User: This site mixes exposed hydrophobic side chains with acidic, basic and hydroxyl groups, so a binder has to cover greasy surface without stranding polar atoms. The target is a bacterial pyridoxamine 5'-phosphate oxidase N-terminal domain-containing protein.

Target sequence: MNRSDLVAFLRRHSLAVQATTSSSGAPQAAVVGIVVTEDLELFFDTLDDTRKLQNLRRDPRVAFVIGWSEDAPTVQYEGIADEPKGDELERLKKLYFERFPDGPSREEWPGITYVRVKPTWIRHSDFGGAAPRITELNAAELARL

Starting 63-residue minibinder: RSVEDYGVELNGDVSEDDLEELLEFVESQGASPKLTKAVLKDAVANPGIPLEQAKFNFLQIYN

Predicted structure:
């Protein structure tokens, strides 16, 4: 599976289940609306007082599940979150607003915050054929992809 | 409180009853008055989004 195929699969999904860790190390999950860049980065908006953002500001390690329909492929995605600024933020916002037309009006929401995730590990699992097809990419393989 | 009490301008493209229901929902979640007003303005700006989708969109961002 090449990068273009993986990007295309991820972009068929507007929602992901995101996992973060609390201050005690306990897992916490939430649904987020995502966009996916050509470089397999994720981007979403949230509010600055949410558990998920407070967790990421303390420990930027994050995981996602993308795609969970029966007999369809699923992606497990691990990465490192940051809060982009300047031109990079504006580029990512443009991509986000193309997917979520209500995104521009949310710029006025008090506490609105934007998060980018750079992948460190991805597994694509397809159980819909005669045999399972598993593609797993570590950070080095993602950098060469 | 009502949509009018928040000072949100209605434009006829969005049901006032739907906006009042959205208001009640957002307040029930504990949103500040400032955030509540912003959510109502967002709904008026995006009239094609059904009420239940607007509630879901708010929750996934607010949670």
């Amino acid at each position: 599976m090449n990068r273009s195929d993986l990007v295309a699969f991820l972009r068929r999904h507007s929602l992901a289940v995101q996992a973060t860790t609390s201050s005690s190390g306990a897992p916490q999950a939430a649904v987020v609306g995502i966009v996916v860049t050509e470089d397999l980065e994720l981007f979403f908006d949230t509010l600055d007082d949410t558990r998920k953002l407070q967790n990421l500001r303390r420990d930027p390690r994050v995981a996602f599940v993308i795609g969970w329909s029966e007999d369809a492929p699923t992606v497990q995605y691990e990465g490192i979150a940051d809060e982009p600024k300047g031109d990079e933020l504006e580029r990512l916002k443009k991509l986000y607003f193309e997917r979520f037309p209500d995104g521009p009006s949310r710029e006025e929401w008090p506490g609105i915050t934007y998060v980018r995730v750079k992948p460190t590990w991805i597994r694509h699992s397809d159980f819909g054929g005669a045999a399972p097809r598993i593609t797993e990419l570590n950070a080095a393989e993602l950098a060469r992809l | 409180r009502s949509v009018e009490d928040y000072g949100v301008e209605l434009n006829g493209d969005v049901s006032e009853d739907d906006l009042e229901e959205l208001l009640e929902f957002v307040e029930s979640q504990g949103a500040s008055p400032k955030l509540t007003k912003a959510v109502l303005k967002d709904a008026v700006a995006n009239p094609g989004i059904p009420l239940e989708q607007a509630k879901f969109n708010f929750l996934q961002i607010y949670n």

How do they meet?

Advisor: Every structure and outcome here is a computed view of the interface, with no laboratory measurement behind it. The binder's second helix lies against target W109 and P110, and the following loop approaches target D102 and S105. Its third helix reaches target L15, L47 and R106. Each design makes replacements in the template, the best binder so far, and is compared with it.

User: I'm tempted to drop the design with Q60→E and I61→F. Would I miss a better predicted binder?

Advisor: No, predicted binding declines sharply. In the template's third helix, Q60 hydrogen-bonds to the backbone of target G33, and I61 rests against target T46, L47, R106 and W109. The variant has no reliable pose. A phenyl ring may crowd that space, or glutamate may sit badly near target D45, but the two effects cannot be separated.

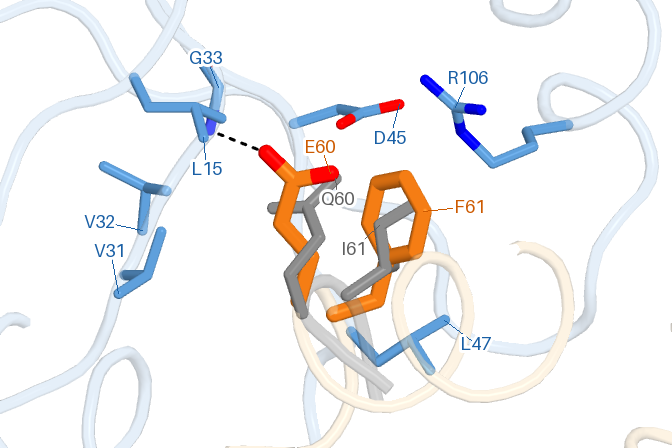
Q60→E and I61→F near target G33, D45, L47 and R106, with old side chains gray, new ones orange and target residues blue. These views use one predicted model apiece and draw its polar contacts as dashes; the text counts only contacts that most of the models share.

User: Is the design with N46→D and Q60→R expected to bind worse?

Advisor: No, better, and it becomes the template. Binder R60 trades the G33 hydrogen bond for contact with target F100, though it lies near the like charge of target R106. In the loop, D46 loses asparagine's contacts with target D102 and S105. Meanwhile binder D42 is no longer close to D102 and gains a hydrogen bond and packing with target W109. Easing that acid-to-acid repulsion may help, but neither replacement can be credited alone.

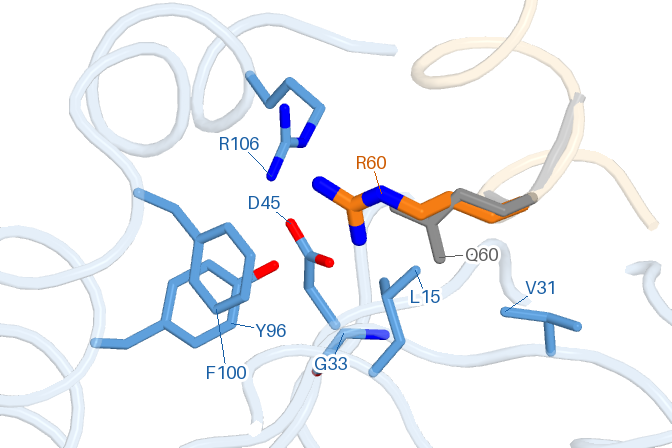
Q60→R with target G33, D45, F100 and R106.

User: True or false: L35→K changes predicted binding very little.

Advisor: False; it deteriorates greatly. From the second helix, L35 lies against target L47, W109 and P110, and with lysine the model cannot place the binder with confidence. Burying a charge among those nonpolar groups probably costs too much lost hydration.

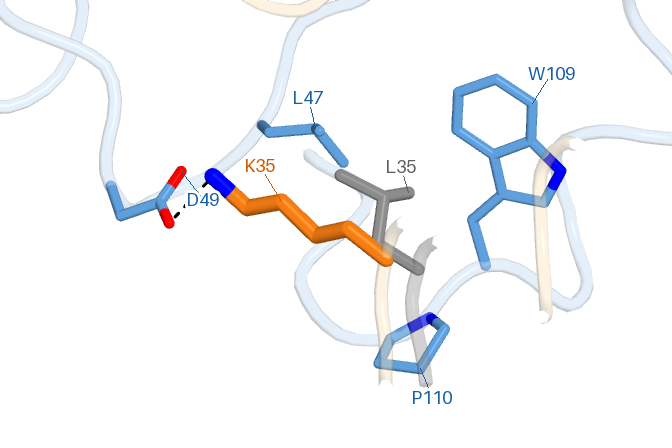
L35→K beside target L47, W109 and P110.

User: Pick the word for predicted binding with E16→D and S28→A: stronger or weaker?

Advisor: Neither; about equal, so the template stays. Both sit in the binder's first helix and make no lasting target contact before or after. Binder L35 and D42 lose some packing, with little apparent consequence.

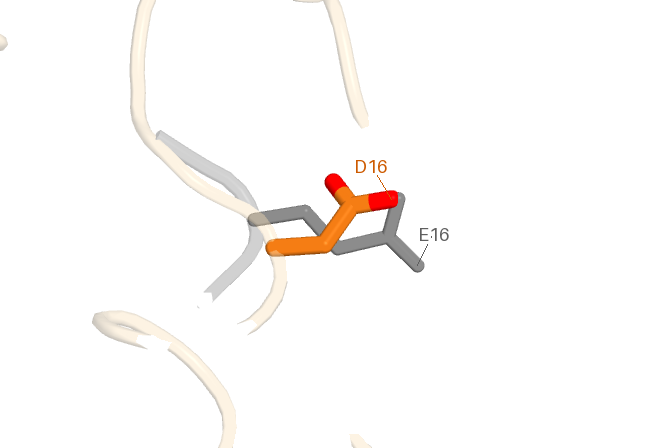
E16→D, with no target residue close enough to be drawn.

User: If I drop F58→Y, do the predictions say I miss a better binder?

Advisor: No, predicted binding declines. Either ring at this third-helix position lies against target W109, and binder R60 even gains contact with target V32. The added hydroxyl finds no target partner, but the contacts do not really explain the decline.

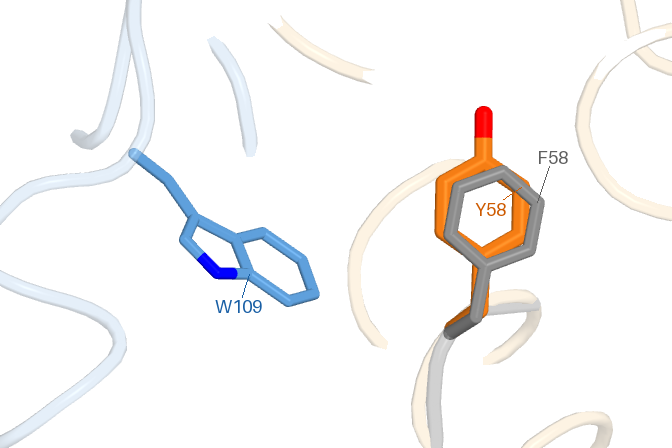
F58→Y next to target W109.

User: Is N63→A expected to bind worse?

Advisor: No, about equally, and it is not kept. The binder's terminal asparagine only grazes target T50 and K52. Alanine hydrogen-bonds to K52 through its backbone, while binder D42 loses packing and binder N57 loses its hydrogen bond to target D102. The terminal side chain seems dispensable.

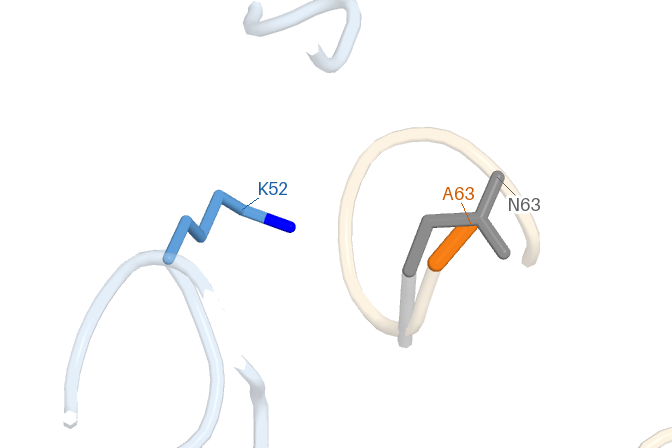
N63→A near target K52.

User: True or false: D42→F makes little difference to predicted binding.

Advisor: False; it falls steeply. In the second helix, D42 hydrogen-bonds to target S105 and W109 and nestles against both. Phenylalanine only touches S105. The serine hydroxyl and the tryptophan ring NH probably need a compact polar partner, which a phenyl ring cannot be.

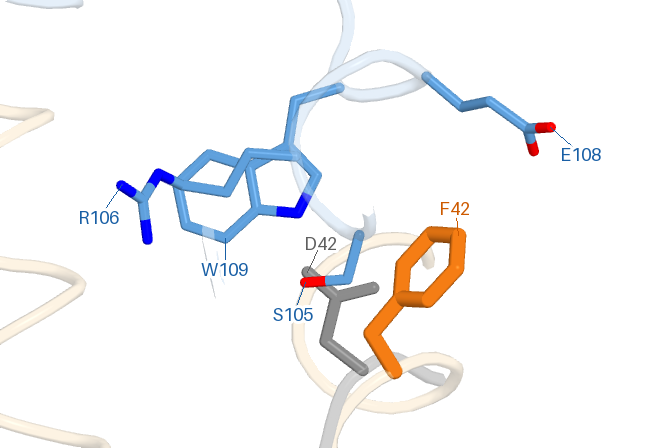
D42→F among target S105, R106, E108 and W109.

User: Stronger or weaker for V39→T, as modelled?

Advisor: Weaker. V39, also in the second helix, sits against target W109. Threonine has nearly the same shape but hardly reaches the ring, and binder L35 loses contact with target L47. Exchanging a methyl for a hydroxyl probably spoils a close nonpolar fit.

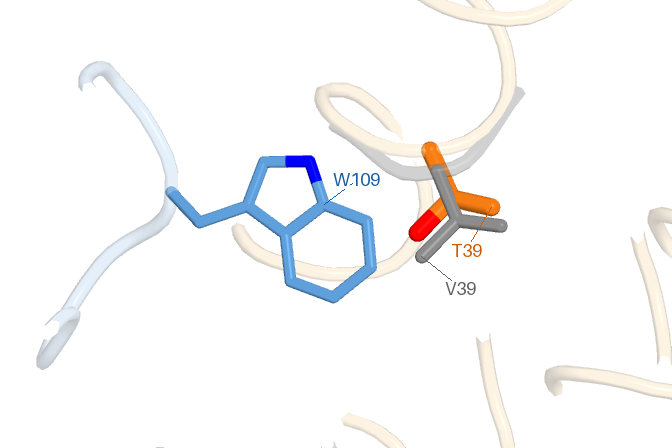
V39→T beside target W109.

User: Would dropping the design with D42→G and F58→Y cost me a better predicted binder?

Advisor: No, predicted binding is far worse, and no dependable pose emerges. Glycine removes the side chain that hydrogen-bonds to target S105 and W109, and it tends to loosen helices. F58→Y is already unfavorable alone on this template, so the larger fall suggests that glycine adds a penalty.

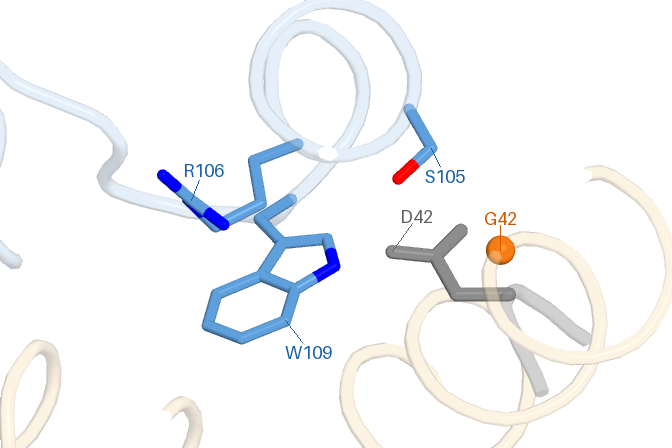
D42→G near target S105, R106 and W109.

User: Is the design with F58→R and R60→P expected to bind worse?

Advisor: Yes, much worse, with no trustworthy placement. The template's F58 contacts target W109, and its R60 contacts target F100. Arginine puts a charge where an aromatic ring sits, and proline lacks the backbone NH that the third helix needs. Either could be responsible.

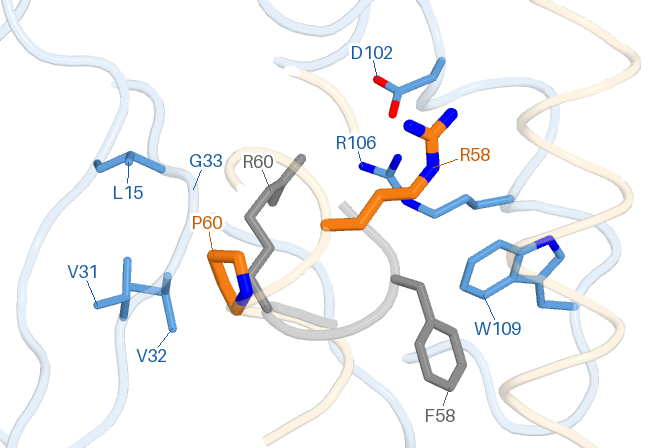
F58→R and R60→P near target G33, D102, R106 and W109.

User: True or false: K34→M with Y62→F leaves predicted binding almost unchanged.

Advisor: False; it deteriorates greatly. In the template, K34 in the second helix touches target P110, and Y62 in the third touches target L47. The variant's pose is too uncertain to read. Both replacements remove polar groups while keeping similar bulk, and the contacts do not explain so large a loss.

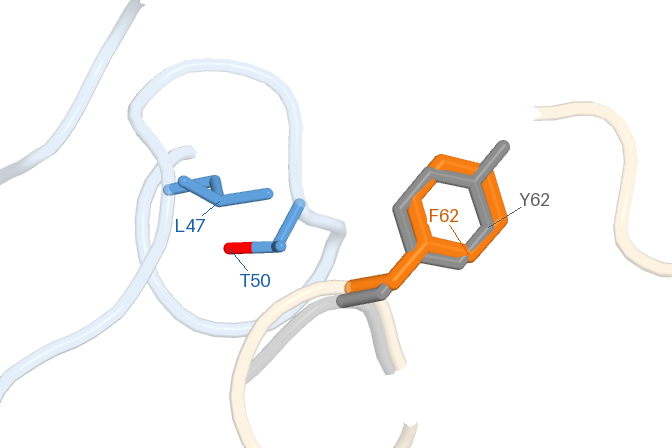
Y62→F near target L47 and T50, with the variant laid onto the earlier design's pose.

User: Is predicted binding stronger or weaker with F56→L?

Advisor: Neither; about equal, so F56 stays. This third-helix ring contacts target L15, whereas leucine holds no consistent contact. Binder Y62 gains a hydrogen bond and packing with target D49, while binder D42 loses packing and N57 loses its hydrogen bond. The L15 contact looks optional, although the gains may mask its loss.

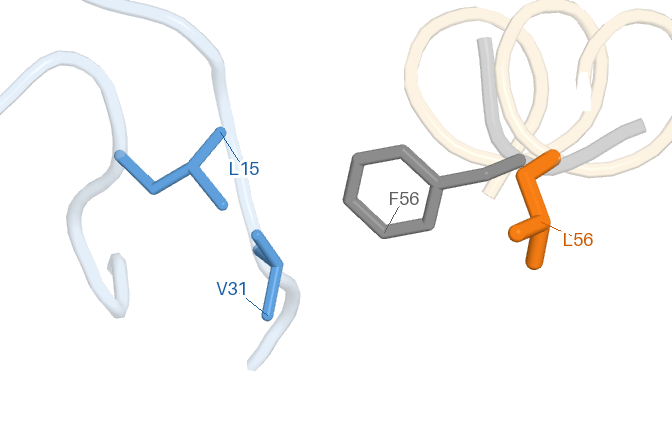
F56→L near target L15 and V31.

User: I'm inclined to drop V39→A. Would I miss a predicted gain?

Advisor: No, predicted binding declines. Alanine scarcely reaches target W109, and the backbone hydrogen bond from binder I61 to target T46 disappears. As with threonine, less nonpolar contact with the tryptophan is the likely cost.

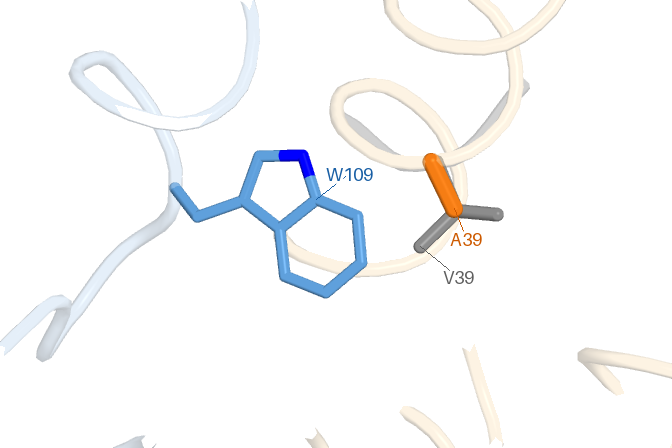
V39→A facing target W109.

User: Is V39→L expected to bind worse?

Advisor: Yes, worse. Leucine keeps the contact with target W109, but binder D42 and F58 both stop packing against that ring. The longer side chain may displace its neighbors. Taken together, the three replacements suggest that position 39 needs valine's size and shape as well as its nonpolar character.

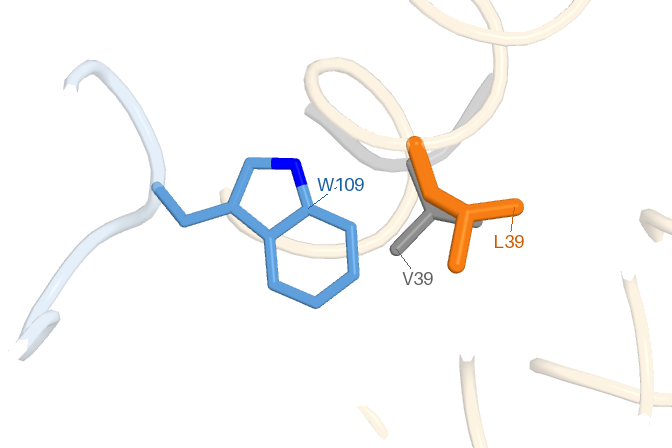
V39→L against target W109.

User: True or false: F56→M with I61→M changes predicted binding very little.

Advisor: True, and the template is unchanged. Binder M56 loses the contact with target L15. M61 touches the same target residues as isoleucine, namely D45, T46, L47, R106 and W109, keeping the backbone hydrogen bond to K52 but losing the one to T46. Binder D42, N57 and R60 also shed contacts. Flexible methionine seems able to fill isoleucine's space, at least in this pairing.

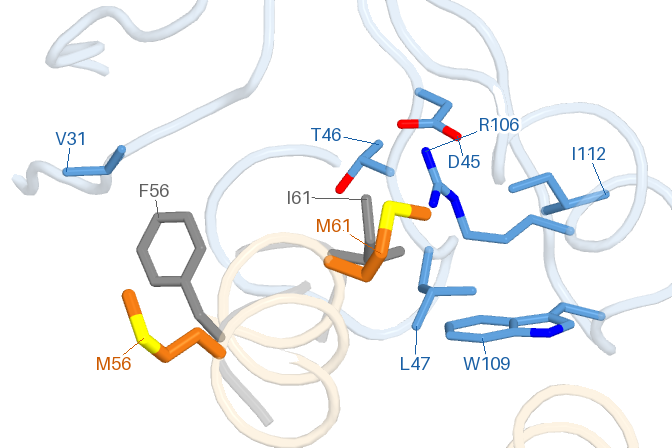
F56→M and I61→M with target V31, T46, L47, R106 and W109.

User: Which word fits predicted binding for Y62→A, stronger or weaker?

Advisor: Stronger, and this becomes the template. Alanine still touches target L47, and neighboring binder I61 gains a backbone-to-backbone hydrogen bond with L47. Removing the ring may let the helix end settle closer to the target's strand. That apparently outweighs lost packing by binder D42 and the lost hydrogen bond from N57 to target D102.

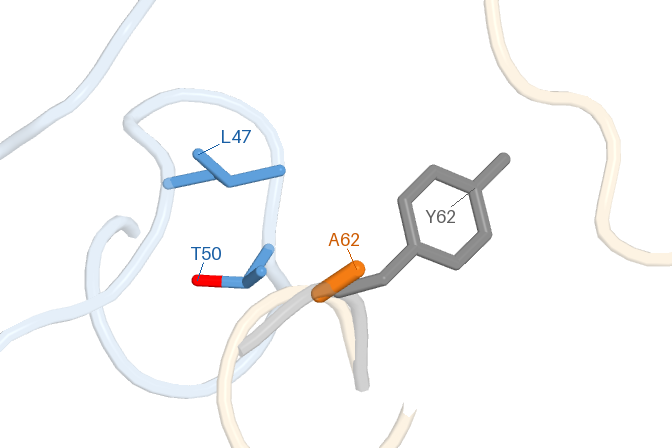
Y62→A beside target L47 and T50.

User: Suppose I drop the design with K34→E and F58→Y. Do I miss a better predicted binder?

Advisor: No, it is expected to bind about the same, and neither replacement is kept. Binder E34 only brushes target P110, where lysine lies against it, and Y58 retains the contact with target W109. The earlier cost of F58→Y does not show here, but both the template and the accompanying replacement differ, so the reason is unclear.

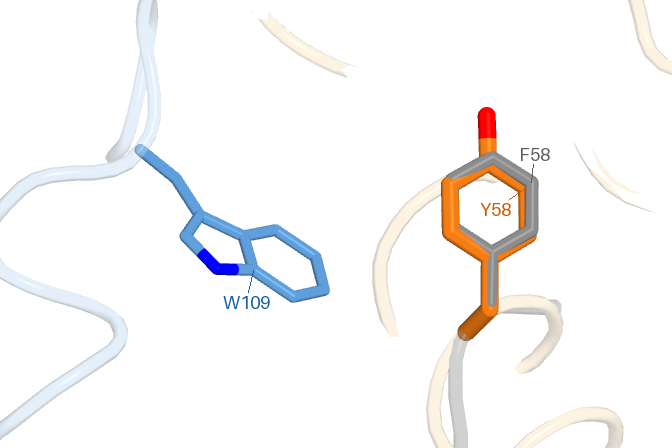
F58→Y alongside target W109.

User: Is D42→S expected to bind worse?

Advisor: No, better, and it becomes the template. Serine keeps the hydrogen bonds to target S105 and W109, adds one to the S105 backbone and fits against W109. Binder D46 now contacts target D102 and hydrogen-bonds to S105, and binder N57 regains its bond to D102, though L35 loses contact with target P110. A hydroxyl can both donate and accept hydrogen bonds without bringing charge near D102, which probably suits this spot. Phenylalanine and glycine offer no such group.

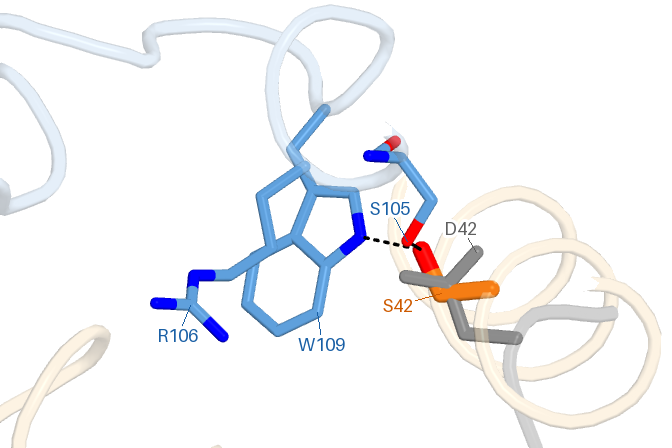
D42→S with target S105, R106 and W109.

User: True or false: L35→F changes predicted binding very little.

Advisor: False; it deteriorates. Phenylalanine touches target L47 and W109 just as leucine does, so the contacts alone give no explanation. A rigid, flat ring may fit less well. Considered with lysine, this suggests that position 35 prefers an uncharged aliphatic side chain.

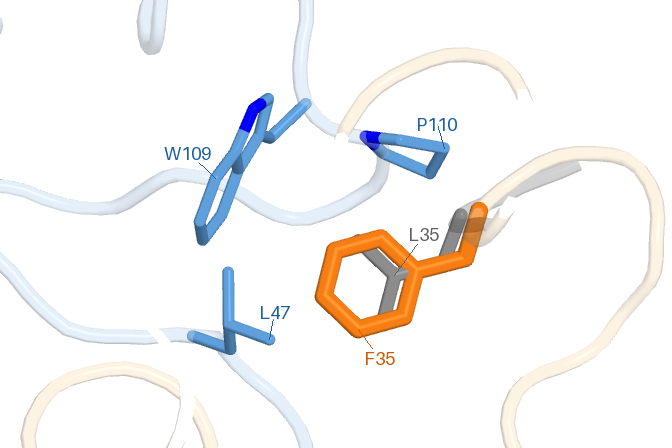
L35→F near target L47, W109 and P110.

User: Which design is best overall, and what does this target want?

Advisor: The best carries D42→S, N46→D, Q60→R and Y62→A. It is predicted to bind far better than the starting design, with a confidently modelled interface.

Its sequence: RSVEDYGVELNGDVSEDDLEELLEFVESQGASPKLTKAVLKSAVADPGIPLEQAKFNFLRIAN

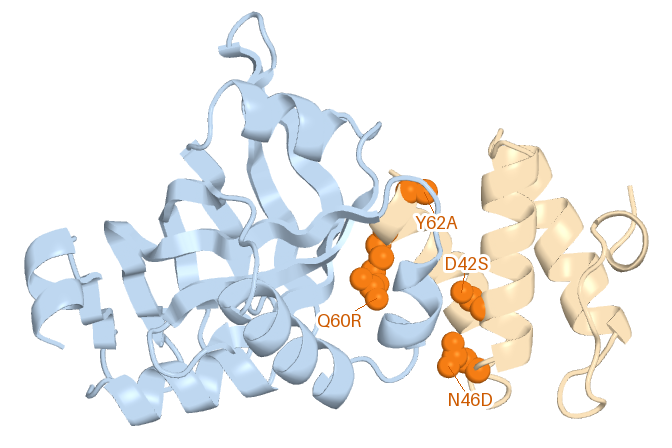
The whole final complex, with the target pale blue, the binder pale orange and side chains that differ from the start as orange spheres.

The predictions favor a closely fitted nonpolar cluster around target W109 and L47, built from binder L35, A38, V39, F58 and I61. Leucine is preferred at 35 and valine at 39. Phenylalanine is the safer choice at 58, and 61 takes isoleucine or, in one pairing, methionine.

Beside that cluster, they favor a small, neutral hydrogen-bonding side chain at binder 42 for target S105 and W109, and a small residue at 62, where alanine accompanies backbone pairing with target L47. Binder R60 ends up in a salt bridge with target D45 and binder D46 hydrogen-bonds to target S105, but their benefit is seen only as a pair. Binder positions 16, 28, 56 and 63 appear tolerant of the replacements tried.

The predictions argue against charge or an aromatic ring at 35, a smaller, larger or more polar residue at 39, and bulk or loss of hydrogen bonding at 42. They also disfavor Q60→E with I61→F, F58→R with R60→P, and K34→M with Y62→F, without showing which member of each pair is responsible.